Notes on a 64-residue minibinder against a polymerase beta nucleotidyltransferase domain protein from Microbacterium

The surface this binder covers has two faces. One is made of helices near the start of the target chain, where exposed aromatic side chains sit among acidic ones. The other is the edge of a strand late in the chain, flanked by loops that carry arginines. A binder here therefore meets greasy patches, negative charge, positive charge and a strand edge open to backbone pairing. The target is a polymerase beta nucleotidyltransferase domain-containing protein from Microbacterium sp. Root553, and the sequence used may be one domain of it. Variants are judged by how their interfaces look in predicted structures, so poses and outcomes alike are computed, not measured.

Target sequence: MFASSVNRGVIWDNFEDLVAELQRILPVAYVWIAGSFITNKPEPDDLDLVFWCEDRFVQAVSDPRDMMMLQVIAQNQLRQATGLRLDTRIAHWHVHAEAASKRTPAHDAYVSARGYWDDFWLRRRSGAKTDPPVRSDALPRAGYLEIMLDGVDVL

Starting binder sequence: MILLRTVLFRIRFRRGRRVRVFLYTDDDEQIVRVYNIFRNLLGYVTYVISDDDDEVEIEEEEDV

This is the structural model for those sequences.
Amino acid sequence: MFASSVNRGVIWDNFEDLVAELQRILPVAYVWIAGSFITNKPEPDDLDLVFWCEDRFVQAVSDPRDMMMLQVIAQNQLRQATGLRLDTRIAHWHVHAEAASKRTPAHDAYVSARGYWDDFWLRRRSGAKTDPPVRSDALPRAGYLEIMLDGVDVL
Amino acid sequence: MILLRTVLFRIRFRRGRRVRVFLYTDDDEQIVRVYNIFRNLLGYVTYVISDDDDEVEIEEEEDV
């Protein structure tokens, strides 16, 4: 009756602690959550997280301990380092005030990362893992969560 | 083609912060699942679908 709630409770507490720790280091605009935690799976193994942080704030972090924490989070090493059941990535969003046609490498990187994770989390496989993929596997039939944290208006 | 809906949940972290959560999905079962997950984790939780302001569509296991 309560099995999924106990496991999800511990994972969620660890997630809230991680959000607080990350926000001490830098502003975090929002986080995307997906994976088995938000599915029908009774006992999810972990929580899949993409933290969206503005590139200028990531680049400004200089404290070695803070840089180490960001590296651990960005490289999905938190479970290995601490045992926490969180799969983490950091994605960079970028402020591009110029017209869209005035492309820059930083703007391109942001657009690519946003498209990649949106597409990754919206896909739903229709067949067994060993079957060849079909066109419908690429359709945006799954879903994901976006939690607004510091937001993008801290410019 | 299936169009995704945006569902807004208003939740309170166990640490006390109130946050807005957007679910982007076309799957009614996922809406119910996410609502129940948050209700079980956090207690009271509210949500609206983009075309309604405050409509009780998910109460129990039956759901919209």

In the starting model, the binder's second strand (V19 to Y24) runs along the target strand G143 to M148, with backbone hydrogen bonds from R20, F22 and Y24. The binder's F13 sits on the target's W12, F15 and E16, while R14 and R15 form salt bridges with the target's D13 and D17. The binder's first helix lays I37, F38 and L41 over the target's R8, W12 and F37. In the loop between strand and helix, the binder's D27 pairs with the target's R124.

The first variant carries F13Y and L23P. F13, on the binder's first strand, packs against the target's W12, F15 and E16; L23, on the second strand, packs against the target's L145. This variant comes out far behind the starting design in the prediction. The model no longer places it confidently, so there are no new contacts to read. Proline tends to disrupt strands, which may be part of the trouble, but the two mutations are not separated.

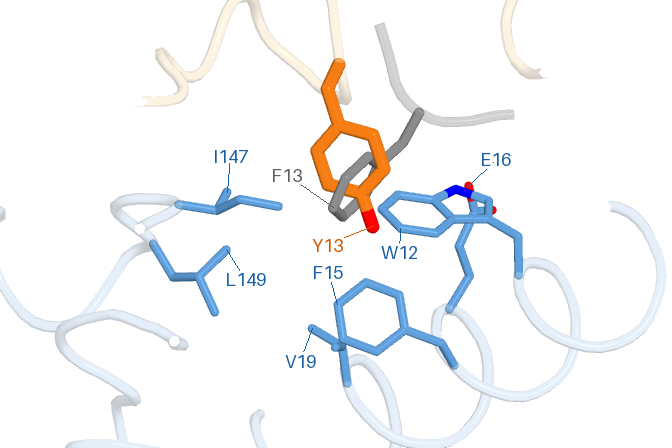
Close-up of F13Y, with the old side chain in gray, the new one in orange and the target's W12, F15, E16, V19, I147 and L149 in blue. The close-ups each come from a single predicted structure, whose polar contacts are dashed; some don't hold up in repeat predictions, and the text doesn't count them.

Next come Y24V and L41W, again on the starting design. Y24 pairs through its backbone with the target's Y144 and packs on Y144 and E146. L41, on the helix, packs on the target's R8, W12 and F37. Predicted affinity falls sharply. Here too the pose is not trustworthy. Valine offers less surface than tyrosine and tryptophan is much bulkier than leucine, but which change matters more cannot be told.

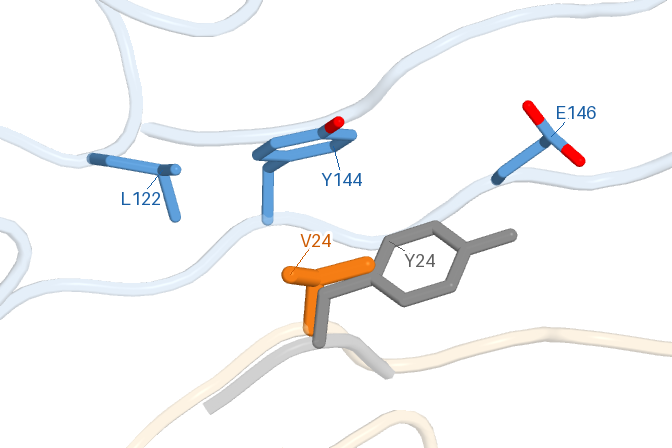
Close-up of Y24V with the target's L122, Y144 and E146.

The following variant combines I2S and T25W. I2 lies near the start of the binder and packs on the target's R141, while T25, at the end of the second strand, only grazes the target's G143. The pair is expected to be a much weaker binder than the starting design, and the model finds no reliable placement for it. Serine gives up the greasy surface of isoleucine and tryptophan brings bulk to a spot with little contact; either could contribute.

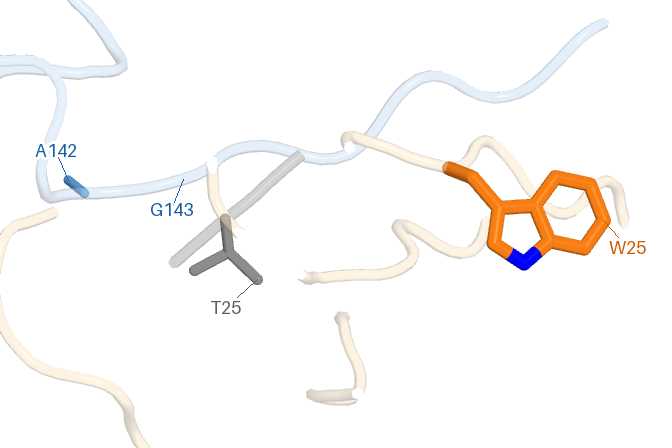
Close-up of T25W, the variant laid onto the earlier design's pose, with the target's A142 and G143.

D27Y is tried alone. D27 sits in the loop after the second strand and holds a salt bridge with the target's R124. Predicted binding is greatly reduced, and the binder is no longer placed with confidence. Tyrosine has no negative charge to offer an arginine, so loss of that salt bridge is the likely reason.

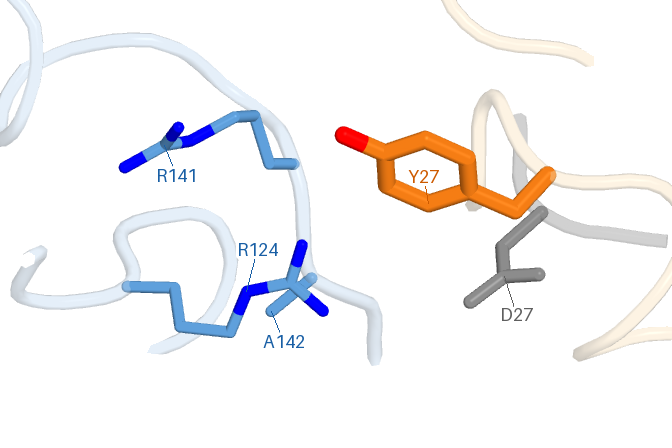
Close-up of D27Y with the target's R124, R141 and A142.

Another variant of the starting design pairs Y24K with I37L. Y24 has the contacts with the target's Y144 and E146 described above; I37, on the helix, packs on the target's R8, F37 and I38. Predicted binding is essentially unchanged, and the starting design stays the running best. K24 now makes only slight contact with the target's G143, and L37 keeps F37 and I38 but loses R8. Elsewhere, L4 loses the target's L122 and R33 loses T39. Why these losses cost nothing overall is not clear from the contacts.

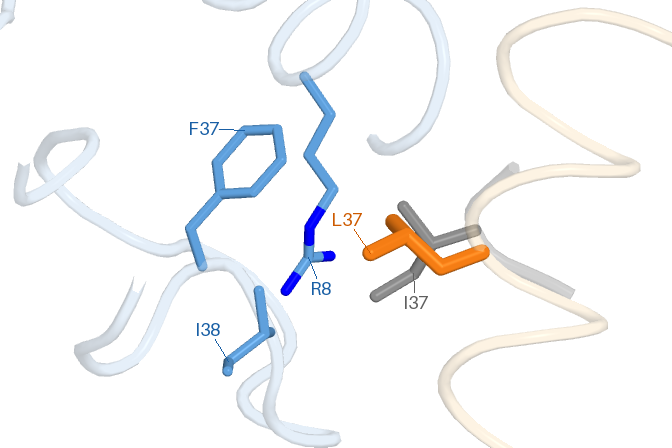
Close-up of I37L with the target's R8, F37 and I38.

Y24R and R33T come next. Y24 is the same strand residue, and R33 is a helix residue packing on the target's T39 and N40. This variant comes out ahead in the prediction and becomes the running best. R24 keeps the backbone pairing with the target's Y144, packs on Y144 and L122, and adds a salt bridge with the target's D118. T33 still packs on T39 and N40. The new pairing of opposite charges is a plausible reason for the gain, though R33T came along with it.

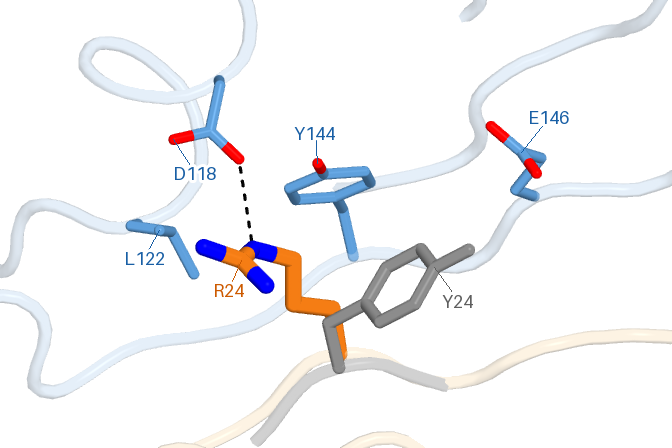
Close-up of Y24R with the target's D118, L122, Y144 and E146.

On this new background, I37F replaces the helix isoleucine that packs on the target's R8, F37 and I38. The variant falls far behind the running best. F37 of the binder still packs on the target's R8 and F37 and even reaches W12, though it leaves I38. The contact list does not account for so large a drop; the larger ring may simply fit poorly in a crowded spot.

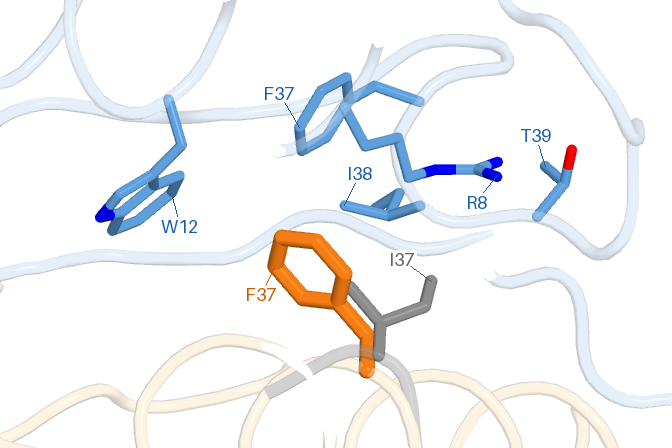
Close-up of I37F with the target's R8, W12, F37, I38 and T39.

R24Y puts the original tyrosine back while leaving T33 in place, which tests position 24 by itself. The residue being replaced holds the salt bridge with the target's D118 and packs on L122 and Y144. Predicted affinity falls. Y24 keeps the backbone pairing with Y144 and gains a hydrogen bond to the target's E146, but nothing from it now reaches D118. The missing charge pair is the likely cause, and it strengthens the case that R24 itself helps.

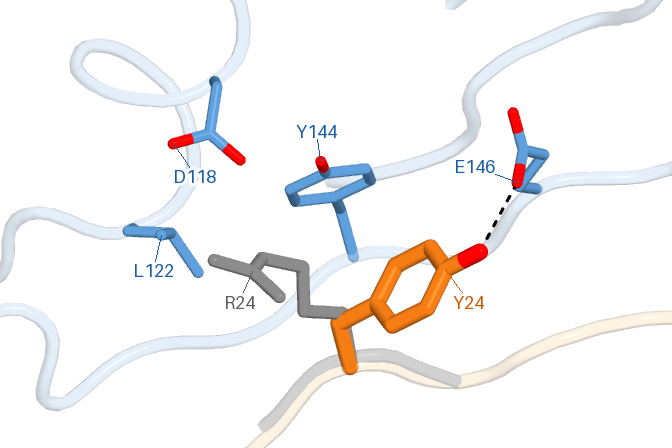
Close-up of R24Y with the target's D118, L122, Y144 and E146.

D26S changes the residue just before D27 in the loop. In the running best, D26 forms a salt bridge with the target's R141. The variant is expected to be a stronger binder and is carried forward. S26 gives up the salt bridge, and its side chain hydrogen-bonds to the backbone of the target's P140 instead. That swap does not obviously explain an improvement, so the reason stays open.

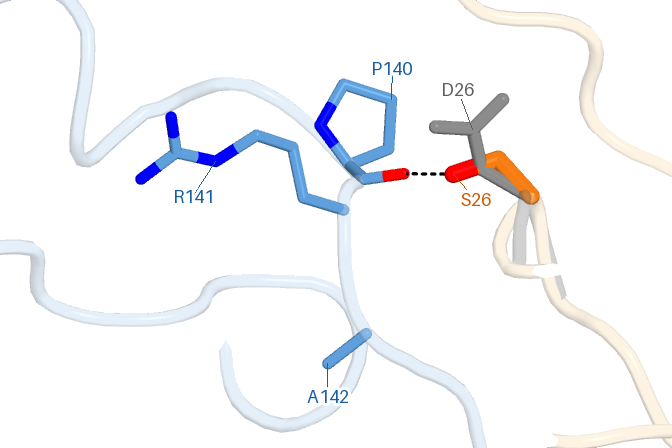
Close-up of D26S with the target's P140, R141 and A142.

Three mutations follow together: F22D, R24Y and T33H. F22 pairs with the target's E146 through its backbone, R24 holds the salt bridge with D118, and T33 packs on the target's T39. The variant comes out behind the running best. D22 keeps the backbone pairing but sets its negative charge near that of E146, Y24 again lacks the link to D118, and H33 packs on T39 and N40. Like charges close together and a lost salt bridge are both unfavorable, but their shares cannot be divided.

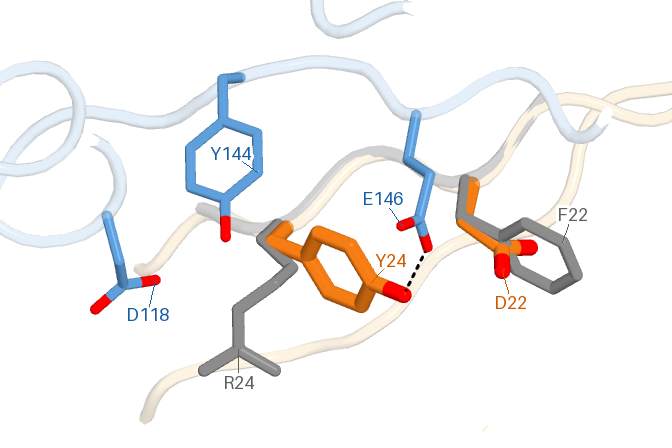
Close-up of R24Y and F22D with the target's D118, Y144 and E146.

The next variant carries R20P, N40E and Y47M. R20, on the second strand, is only loosely in touch with the target's E146, I147 and M148 in the running best. N40, on the helix, packs on the target's S4, and Y47, on the third strand, has no steady target contact. Predicted binding is improved, and all three mutations are kept. P20 packs on the target's M148 and pairs with it through the backbone, while the side chain of E40 hydrogen-bonds to the backbone of the target's F2. M47 still touches nothing on the target. The firmer contacts at 20 and 40 fit the gain, but none of the three is tested alone.

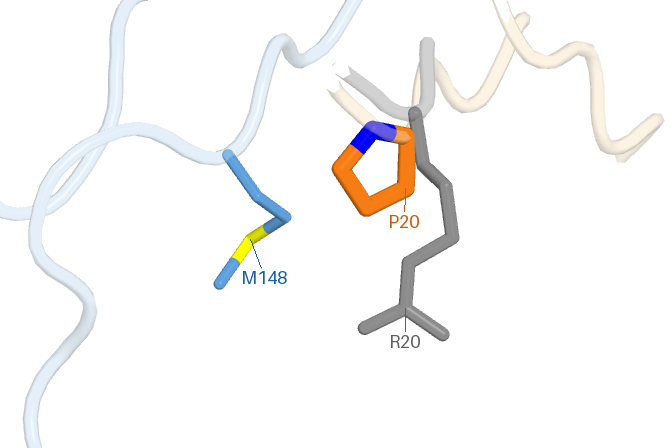
Close-up of R20P with the target's M148.

T6R, R24Y and L42N are then made together. T6, on the first strand, has no steady target contact; R24 holds its salt bridge with D118; L42, near the end of the helix, packs on the target's W12. Predicted affinity falls. R6 also finds no steady contact, Y24 loses D118, and N42 no longer touches the target. Losing a charge pair and a greasy contact at once is a reasonable explanation, though the three are not separated here.

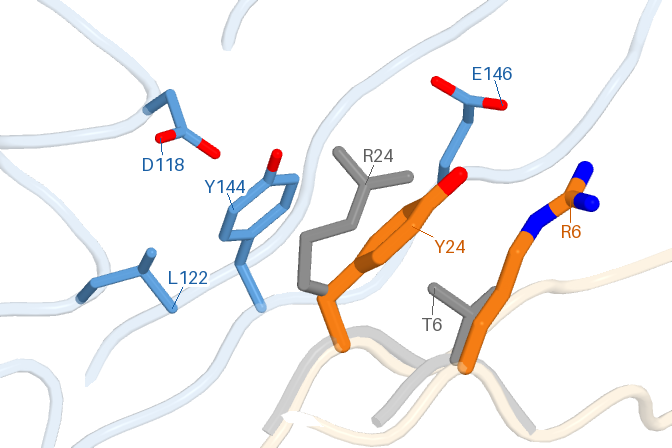
Close-up of R24Y and T6R with the target's D118, L122, Y144 and E146.

R24M tests the same strand position with a long but uncharged side chain. What it replaces is the arginine that bridges to D118 and packs on Y144. The variant is predicted to bind less well than the running best. M24 keeps both the backbone pairing and the packing on Y144, so the lost charge pair with D118 is again the simplest reading.

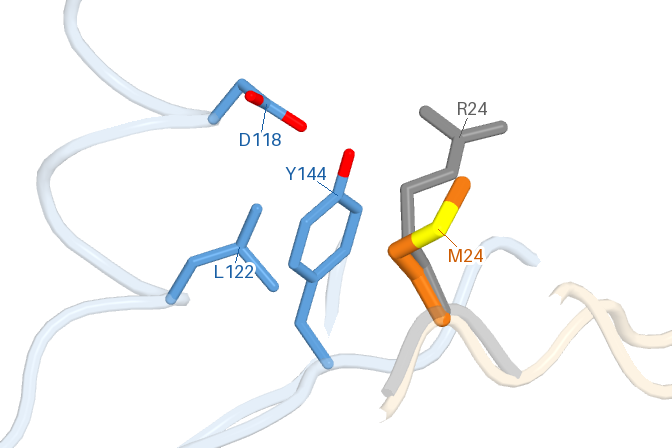
Close-up of R24M with the target's D118, L122 and Y144.

V32E lies on the binder's helix, where V32 has no steady target contact. Predicted binding is unchanged, and the running best stays as it was. E32 makes no steady contact either, which fits a position that plays little direct part in the interface.

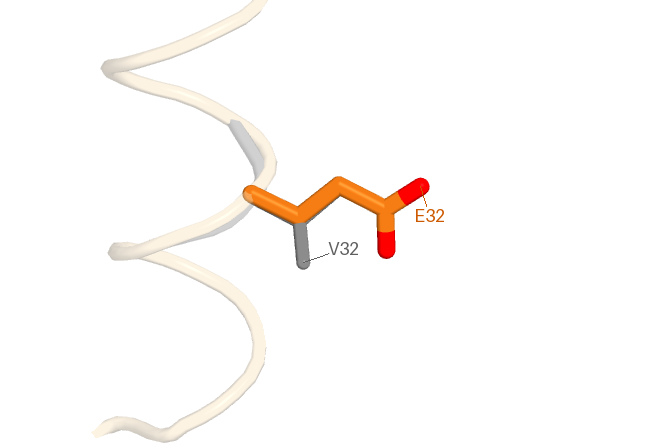
Close-up of V32E, where no target residue is close enough to be drawn.

L42N now appears alone, replacing the leucine that packs on the target's W12. The variant is expected to be a weaker binder. N42 has no steady target contact, and nearby the binder's I11 also leaves W12, while the side chain of R14 loses its hydrogen bond to the backbone of the target's G9. A polar side chain is a poor match for an aromatic ring, which probably explains the loss.

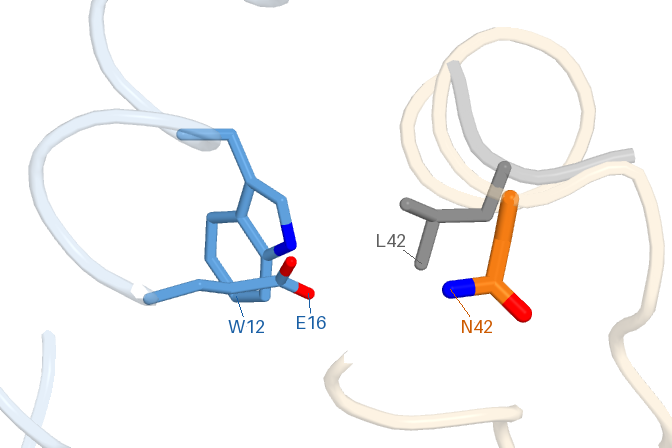
Close-up of L42N with the target's W12 and E16.

L4F, R39L and I58E are combined next. L4, near the start of the binder, packs on the target's L122; R39 on the helix and I58 in a later loop have no steady target contact. This variant comes out behind in the prediction. F4 packs on both L122 and P140, and L39 and E58 still touch nothing steadily. Elsewhere, R14 loses its packing on the target's W12, and the side chain of R17 loses its hydrogen bond to the backbone of L149. Those losses may matter, but the contacts do not show which mutation brings them about.

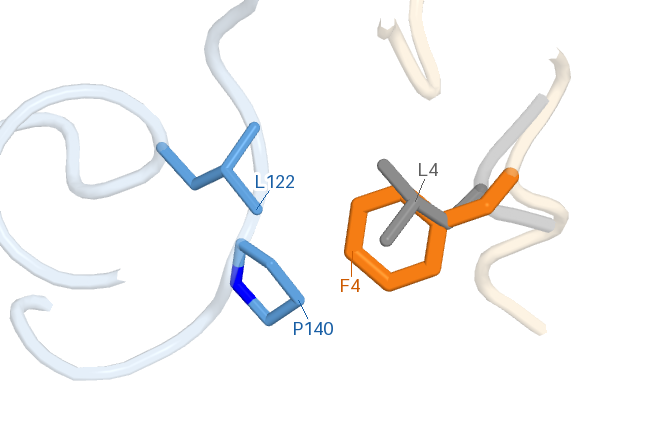
Close-up of L4F with the target's L122 and P140.

The overall best is therefore the variant that carries R20P, Y24R, D26S, R33T, N40E and Y47M. It is predicted to bind far more strongly than the starting design.

Final binder sequence: MILLRTVLFRIRFRRGRRVPVFLRTSDDEQIVTVYNIFRELLGYVTMVISDDDDEVEIEEEEDV

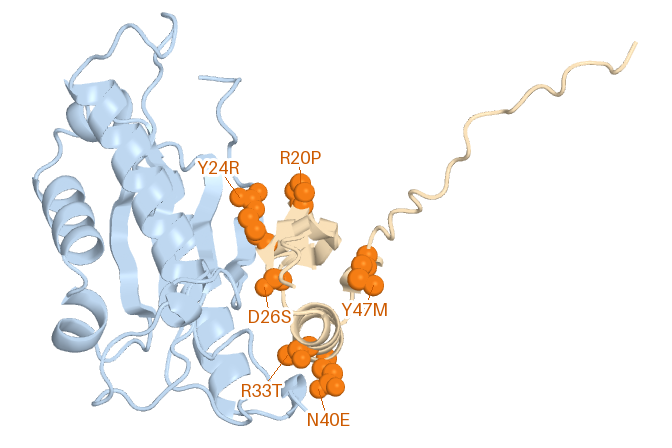
The whole final complex, with the target in pale blue, the binder in pale orange and the side chains that differ from the start shown as orange spheres.

What the predictions favor on this target is a binder strand that pairs with the target's strand from Y144 to M148, and a helix that covers W12, R8 and F37 with greasy side chains. Position 24 is the best tested. Arginine there reaches the target's D118, and replacing it alone with tyrosine or methionine lowers predicted binding. Lysine, tried only alongside I37L, made little contact and brought no gain, so positive charge may not be enough unless it reaches the acid.

At position 27, a negative charge facing the target's R124 looks important, since tyrosine alone is far worse. Its neighbor, position 26, does better with serine than with aspartate, so more acid in this loop is not automatically better. On the helix, position 42 wants a greasy side chain against the target's W12, and position 37 favors isoleucine over the larger phenylalanine; leucine there has been tried only with another mutation.

Other lessons are less certain because the mutations came in groups. Proline at 20 and glutamate at 40 sit well in the best model, but their separate effects are unknown. A negative charge at 22, close to the target's E146, is best avoided on general grounds, as is proline at 23, in the middle of the pairing strand. Changes to F13, I2, L4 and L41 all appeared in variants that fell behind, so keeping these greasy residues is the cautious choice, not a proven need.